Q: The target is an RNA-binding protein from Bacteroidales, with this sequence: MELHIIDRIAIPSILPAENSFMDYNLKRSIIKKVGINKEDVEKYNIKEDAENKRTTWDINADRENPHVVDFTEQELAYLKSACEKLSDTPAPDYLWDTVEKIYAAAQATA

The starting antibody Fv is: VH: EVQLVQSGAEVKKPGESLKISCKGSGYDITFSWIGWVRQMPGKGLEWMGIINKFMRTIRYSPSFQGQVTISADKSITTAYLQWSSLKASDTAMYYCARQFLNLYVDYWGQGTLVTVSS VL: DIVMTQTPLSSPVTLGQPASISCRSSQSLVDDDGYNYLSWLQQRPGQPPRLLIYDATKRASGVPDRFSGSGAGTDFTLKISRVEAEDVGVYYCMQDLQLPYTFGGGTKVEIK

Co-folded model of the target and the binder:
């Protein structure tokens, strides 16, 4: 599954705060796989723009070099379930783009 | 500009509850964690715990686990540090600090002096 | 917990002269990514801590170039090339490799 920076931000934000022990382990694994690290800061030139209260990055590097992640079937099911809980909640458009990626990946494994 | 503005000084008696706040501005909350640090009078710095306001992830230092509660409001701009029952030994300066990603802890609040005396 | 040991405890310095502060950790602060998770903080009298150096050697925004960090692994040094009156305060090293983050005991820099 190919993730851009915006997907890597969105995924942790949709995961439930309260989980069974088994789901907590899936959550931790997903966050580790998608999380932005020190290596990514240099790779994508991630910076703060304090004037506009925004984080910026190299859009071309992001587009050309997506982060490739292999989620397990259990992780995809957990992600899909988290997405389904959002269906009636207003959210930014980028979140729904990420949700569509998750649904497509989850169906491909079914 | 990044700013962390903390609530004012508190004078309390043992056994009272207290909730102090840290309001962050000038940064994207998605990439940030808020930590709490204690500085006892005349002493060094002690890490208490950290919260990501967006992901609602909380991690406490072991010595503070069960002793305080770290939380954030629904607007996700304010973090809180809370005691259910204060002790005289809780007398200290309390700082909030921002961590940018897993990179560094860079901005600090002005501090909240908590005095607990009978 | 990672124990951070600072020396000296006090560093009286003549204005314009250099100061050097040492920090040693009980275990390596280098992660699998090759970065040293060591920061230096300045706390001026009556003020909150301020980040000076992160990743052992990198100056934070707005920090004068008279401040420099060096070292790796378990041994780190903060140098002030020419101490100014505004540099008076307590300096802390801090590890942010693993929770709980821990601090050195502090070094008081003062003008003699």
């Amino acid at each position: 599954m190919e993730l851009h920076i915006i997907d890597r931000i969105a995924i942790p934000s949709i995961l439930p705060a309260e989980n069974s022990f088994m789901d907590y382990n899936l959550k931790r694994s997903i966050i580790k796989k998608v999380g932005i690290n020190k290596e990514d800061v240099e790779k994508y030139n991630i910076k703060e723009d304090a004037e506009n209260k925004r984080t910026t990055w190299d859009i071309n590097a992001d587009r050309e070099n997506p982060h490739v992640v292999d989620f397990t079937e259990q992780e995809l099911a957990y992600l899909k379930s988290a997405c389904e809980k959002l269906s009636d909640t207003p959210a930014p458009d980028y979140l729904w783009d990420t949700v569509e990626k998750i649904y497509a990946a989850a169906q491909a494994t079914a | 500009e990044v700013q962390l503005v903390q609530s004012g000084a508190e004078v309390k008696k043992p056994g009272e509850s207290l909730k102090i706040s840290c309001k962050g501005s000038g940064y994207d909350i998605t990439f940030s964690w808020i930590g709490w640090v204690r500085q006892m009078p005349g002493k060094g710095l002690e890490w208490m715990g950290i919260i990501n306001k967006f992901m609602r992830t909380i991690r406490y230092s072991p010595s503070f686990q069960g002793q305080v509660t770290i939380s954030a409001d629904k607007s996700i701009t304010t973090a809180y540090l809370q005691w259910s029952s204060l002790k005289a030994s809780d007398t200290a300066m309390y700082y909030c600090a921002r961590q940018f990603l897993n990179l560094y802890v860079d901005y600090w609040g002005q501090g909240t002096l908590v005095t607990v005396s009978s | 917990d990672i124990v951070m040991t600072q020396t000296p405890l006090s560093s009286p310095v003549t204005l314009g002269q250099p100061a050097s502060i040492s920090c040693r950790s009980s275990q390596s602060l280098v992660d699998d990514d090759g970065y040293n998770y060591l920061s230096w903080l300045q706390q001026r009298p009556g003020q909150p801590p301020r980040l000076l150096i992160y990743d052992a050697t990198k100056r934070a925004s707005g920090v004068p170039d008279r401040f420099s960090g060096s070292g790796a692994g378990t041994d780190f040094t903060l140098k002030i090339s020419r101490v100014e009156a505004e540099d008076v305060g307590v300096y802390y090293c801090m590890q942010d490799l693993q929770l709980p983050y821990t601090f050195g005991g502090g070094t008081k820099v003062e003008i003699k």

A: Every structure and binding outcome discussed here is a computed prediction, not an experimental measurement.

Q: With residues numbered sequentially along each chain, how should heavy-chain F54T + light-chain D55Y rank against the starting design?

A: Below it in predicted binding, so the start remains the working design. Originally, heavy-chain Phe54 rests on target Ser13, and light-chain Asp55 forms a salt bridge with target Lys38. The mutant cannot be placed reliably on the target. Losing the ring or putting a bulky group beside the lysine could be responsible, but the two effects cannot be separated.

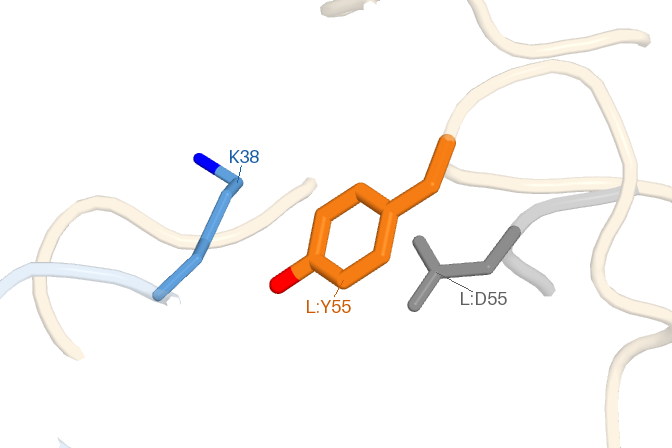
Light-chain D55Y beside target Lys38, with the old side chain gray, the new one orange and the target blue. Dashes in these pictures mark polar contacts in a single prediction; the text counts only contacts that most of the models share.

Q: How does heavy-chain Y27F stack up against the working design?

A: It is predicted to fall behind and is dropped. Heavy-chain Tyr27 only grazes target Glu48 and Lys53, yet without its hydroxyl no dependable binding position emerges. A polar tip may suit those charged neighbours, though such faint contacts do not really explain the loss.

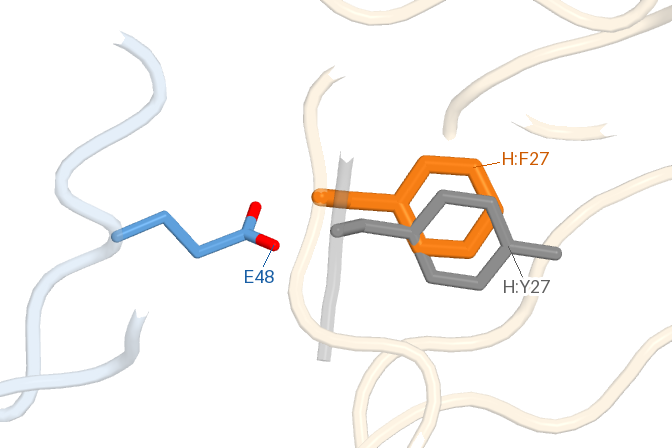
Heavy-chain Y27F near target Glu48.

Q: True or false: heavy-chain T30R + F54Y changes binding very little.

A: False; predicted binding improves, and this becomes the working design. Where heavy-chain Phe54 lay against target Ser13, Tyr54 packs against target Tyr94 and hydrogen-bonds to it. Heavy-chain Thr30 rested on target Ile9, whereas Arg30 merely brushes Ile6, Ile9 and Tyr94, and heavy-chain Met55 gains contact with that Ile9. The new hydroxyl is a plausible source of the gain, but neither substitution is tested alone.

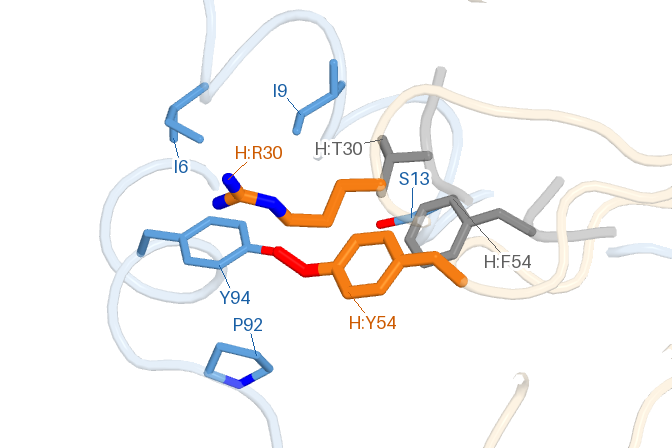
Heavy-chain T30R + F54Y with target Ile6, Ile9, Ser13, Pro92 and Tyr94.

Q: How does heavy-chain F100L + light-chain Y35V affect the bound state?

A: The modelled bound state is destabilised, so neither is kept. Heavy-chain Phe100 lies against target Glu48 and Thr55, while Leu100 retains only Glu48. Light-chain Val35 still meets target Lys38, as the tyrosine did. Elsewhere, heavy-chain Met55 leaves target Ile9 and Ser13, while heavy-chain Arg56 gains hydrogen bonds with target Ser13 and Lys27. Those bonds apparently do not make up for replacing two broad rings with smaller side chains.

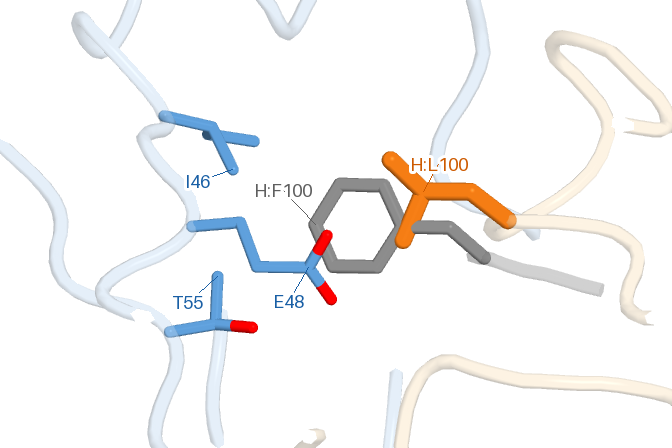
Heavy-chain F100L with target Ile46, Glu48 and Thr55.

Q: Does heavy-chain R30A + L103F make a better or a worse binder?

A: A far worse one by prediction, and it is discarded. Heavy-chain Arg30 has only glancing contacts, while Leu103 sits against target Lys38 and Val41 and hydrogen-bonds to the lysine through its backbone. The mutant has no trustworthy bound structure. Phenylalanine may crowd that spot, although losing the arginine could also matter.

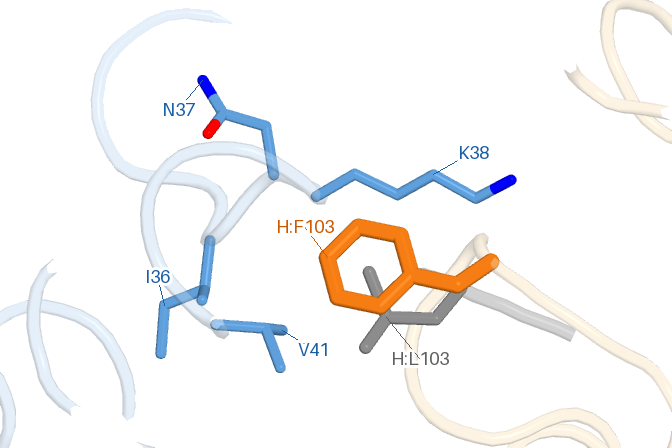
Heavy-chain L103F with target Ile36, Asn37, Lys38 and Val41.

Q: Which tag fits heavy-chain D28S: better, worse or tie?

A: Worse, by a large predicted margin, so the aspartate stays. Heavy-chain Asp28 lies against target Arg54 and Thr55 and hydrogen-bonds to the backbone of Thr55. With serine, the antibody's placement becomes uncertain. A shorter, neutral side chain may miss that bond and lose the attraction to the nearby arginine.

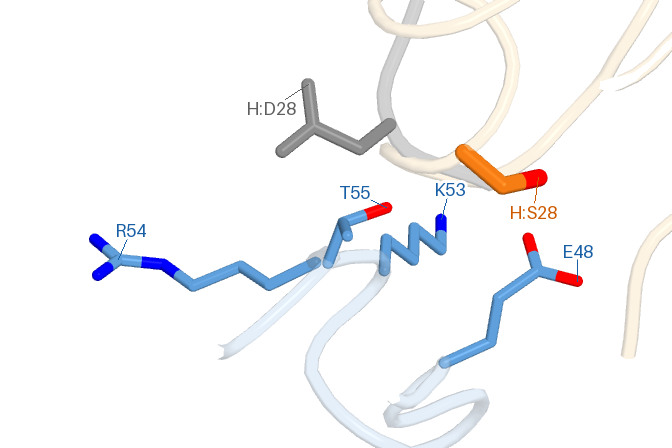
Heavy-chain D28S laid onto the earlier design's pose, with target Glu48, Lys53, Arg54 and Thr55.

Q: Where does heavy-chain L103V rank against the working design?

A: Above it in predicted binding, and it is carried forward. Heavy-chain Val103 keeps the backbone hydrogen bond to target Lys38 but gives up leucine's packing against Lys38 and Val41. Heavy-chain Met55 also loses contact with target Ile9 and Ser13. These losses do not explain a gain; perhaps a compact, beta-branched residue holds the loop in a more suitable shape.

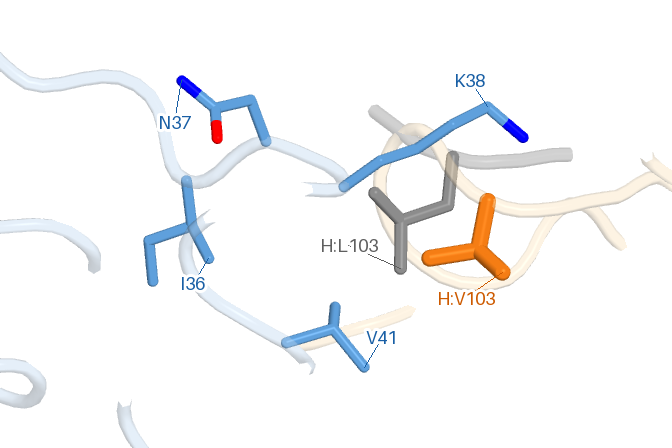
Heavy-chain L103V with target Ile36, Asn37, Lys38 and Val41.

Q: How does heavy-chain L101I compare with that design?

A: It comes out ahead in the prediction and joins the working design. Heavy-chain Leu101 touches target Ile36 and Ile46, and Ile101 keeps only Ile36. However, neighbouring heavy-chain Asn102 now hydrogen-bonds with the backbone of target Ile36, including through its own backbone, and settles against target Asn37. Branching nearer the main chain may help align the loop with this stretch of target.

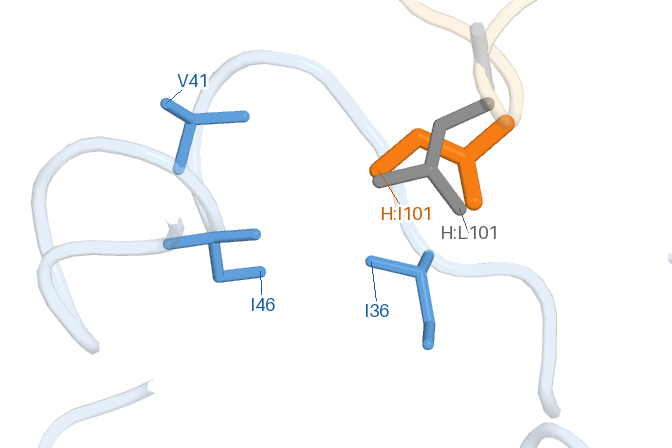
Heavy-chain L101I with target Ile36, Val41 and Ile46.

Q: True or false: heavy-chain Y27N + light-chain D55Q makes little difference to binding.

A: False; predicted binding deteriorates sharply, and both are rejected. The pair removes the heavy-chain ring that skims target Glu48 and Lys53, along with the light-chain charge that pairs with target Lys38. No reliable complex is available to show new contacts, and the blame cannot be divided.

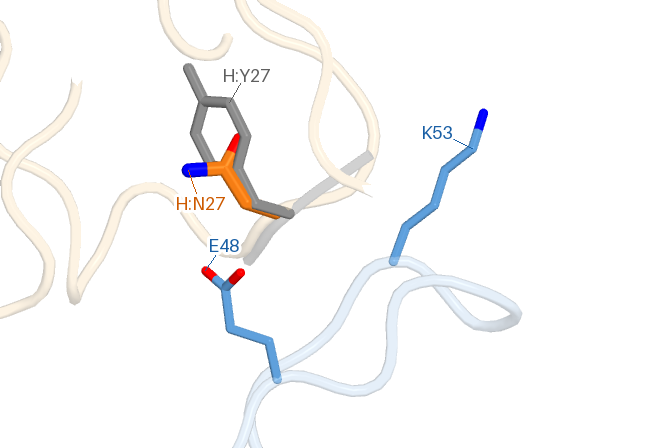
Heavy-chain Y27N with target Glu48 and Lys53.

Q: What does heavy-chain K53R do to the bound state?

A: The modelled bound state is essentially unaltered, and lysine stays. Neither side chain makes lasting contact with the target, and the positive charge is preserved.

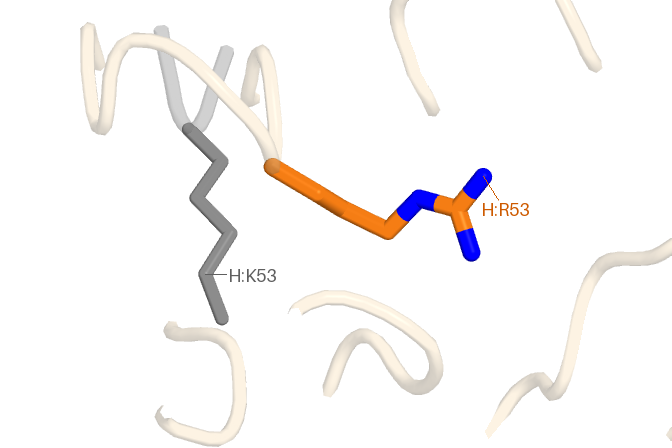
Heavy-chain K53R, with no target residue close enough to draw.

Q: Is the heavy-chain T57S mutant a better or a worse binder?

A: Neither; it is predicted to be comparable and is not adopted. Heavy-chain Thr57 just reaches target Lys27, while serine has no persistent contact. The missing methyl group seems to contribute little.

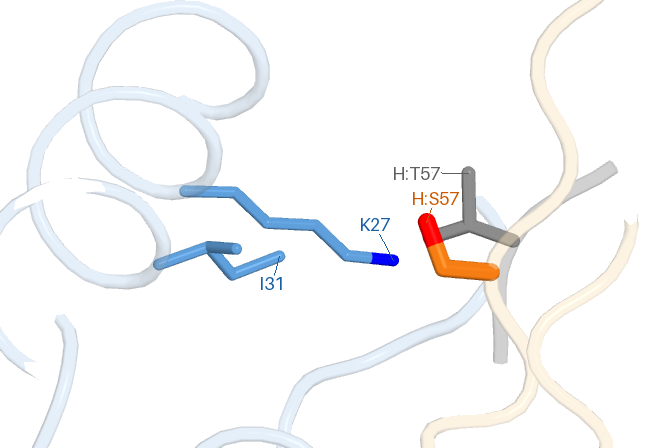
Heavy-chain T57S with target Lys27 and Ile31.

Q: Better, worse or tie for heavy-chain R98Y?

A: Much worse in predicted binding, so arginine is retained. Heavy-chain Arg98 forms a salt bridge with target Glu48, and the tyrosine mutant finds no convincing fit. A rigid, neutral ring probably cannot stand in for that flexible, positive side chain.

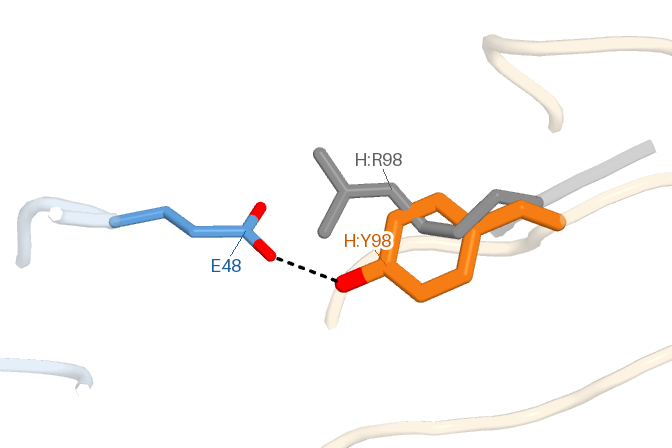
Heavy-chain R98Y beside target Glu48.

Q: How should light-chain D55T rank against the working design?

A: About level in predicted binding, and the working design is unchanged. Light-chain Asp55 packs against target Lys38 and forms a salt bridge with it; threonine keeps the packing and offers a hydrogen bond instead. This suggests that a small polar partner can serve the lysine without being charged.

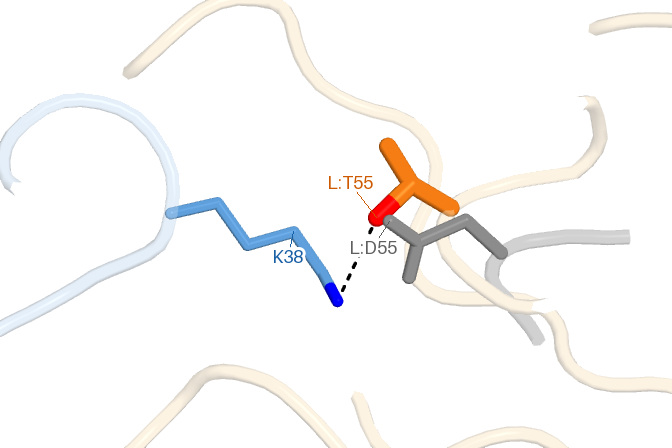
Light-chain D55T beside target Lys38.

Q: How does heavy-chain M55W stack up?

A: Behind the working design, according to the prediction, so methionine stays. Both side chains rest on target Pro12 and Ile31, leaving the drop unexplained by contacts alone. Tryptophan's rigid bulk may fit this nonpolar patch less comfortably than flexible methionine.

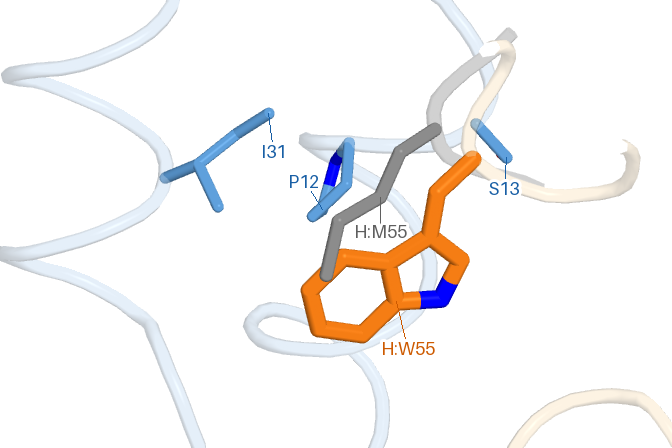
Heavy-chain M55W with target Pro12, Ser13 and Ile31.

Q: True or false: heavy-chain I29F leaves binding nearly unchanged.

A: False; computed binding improves, and the substitution is kept. Neither residue contacts the target steadily, and the only contact change is that heavy-chain Asp28 stops packing against target Thr55. That does not account for the gain. Phenylalanine might support the loop from within the antibody.

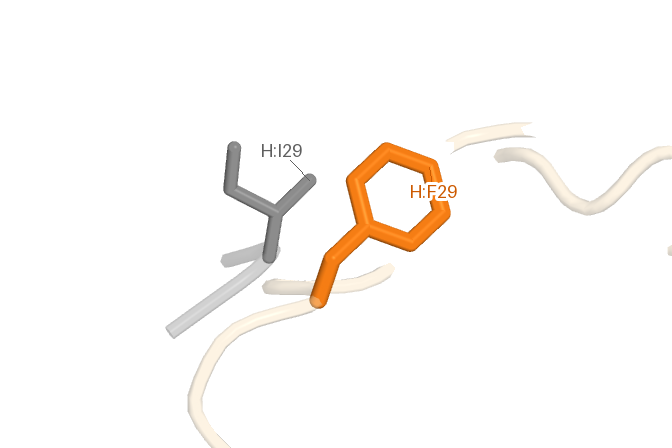
Heavy-chain I29F, with no target residue close enough to draw.

Q: Which design is best overall?

A: The one carrying heavy-chain I29F + T30R + F54Y + L101I + L103V, with the light chain unchanged. Its interface is modelled with confidence, and it is predicted to bind far better than the start.

Its sequence is: VH: EVQLVQSGAEVKKPGESLKISCKGSGYDFRFSWIGWVRQMPGKGLEWMGIINKYMRTIRYSPSFQGQVTISADKSITTAYLQWSSLKASDTAMYYCARQFINVYVDYWGQGTLVTVSS VL: DIVMTQTPLSSPVTLGQPASISCRSSQSLVDDDGYNYLSWLQQRPGQPPRLLIYDATKRASGVPDRFSGSGAGTDFTLKISRVEAEDVGVYYCMQDLQLPYTFGGGTKVEIK

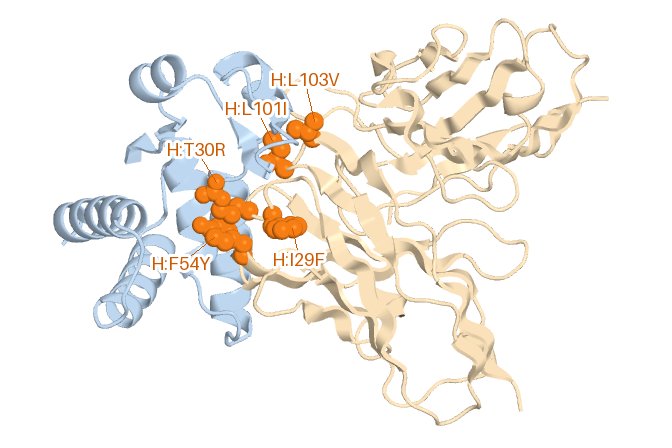
The whole final complex, with the target pale blue, the binder pale orange and side chains that differ from the start as orange spheres.

Q: What does this target want from a binder?

A: The predictions favor aromatic and hydrophobic packing supported by well-placed polar groups. Heavy-chain Phe31 covers target Ile5, Ile9, Ile36, Thr55 and Trp57, while heavy-chain Phe100 meets target Ile46, Glu48 and Thr55. Heavy-chain Tyr54, introduced together with Arg30, hydrogen-bonds to target Tyr94. The favored charges are heavy-chain Arg98 opposite target Glu48 and heavy-chain Asp28 beside target Arg54.

Along target Ile36 to Lys38, the predictions favor beta-branched heavy-chain Ile101 and Val103, with Asn102 between them pairing with the target backbone. Light-chain Tyr35 and Tyr37 lie against target Lys38, which accepts either aspartate or threonine at light-chain position 55. Heavy-chain Tyr27 and Phe29 are preferred despite little or no direct contact.

In the heavy chain, the predictions argue against serine at 28, tyrosine at 98, tryptophan at 55 and removing the hydroxyl at 27. Shrinking the aromatics at 54 or 100 and enlarging 103 also look unfavorable, though that evidence comes only from paired substitutions.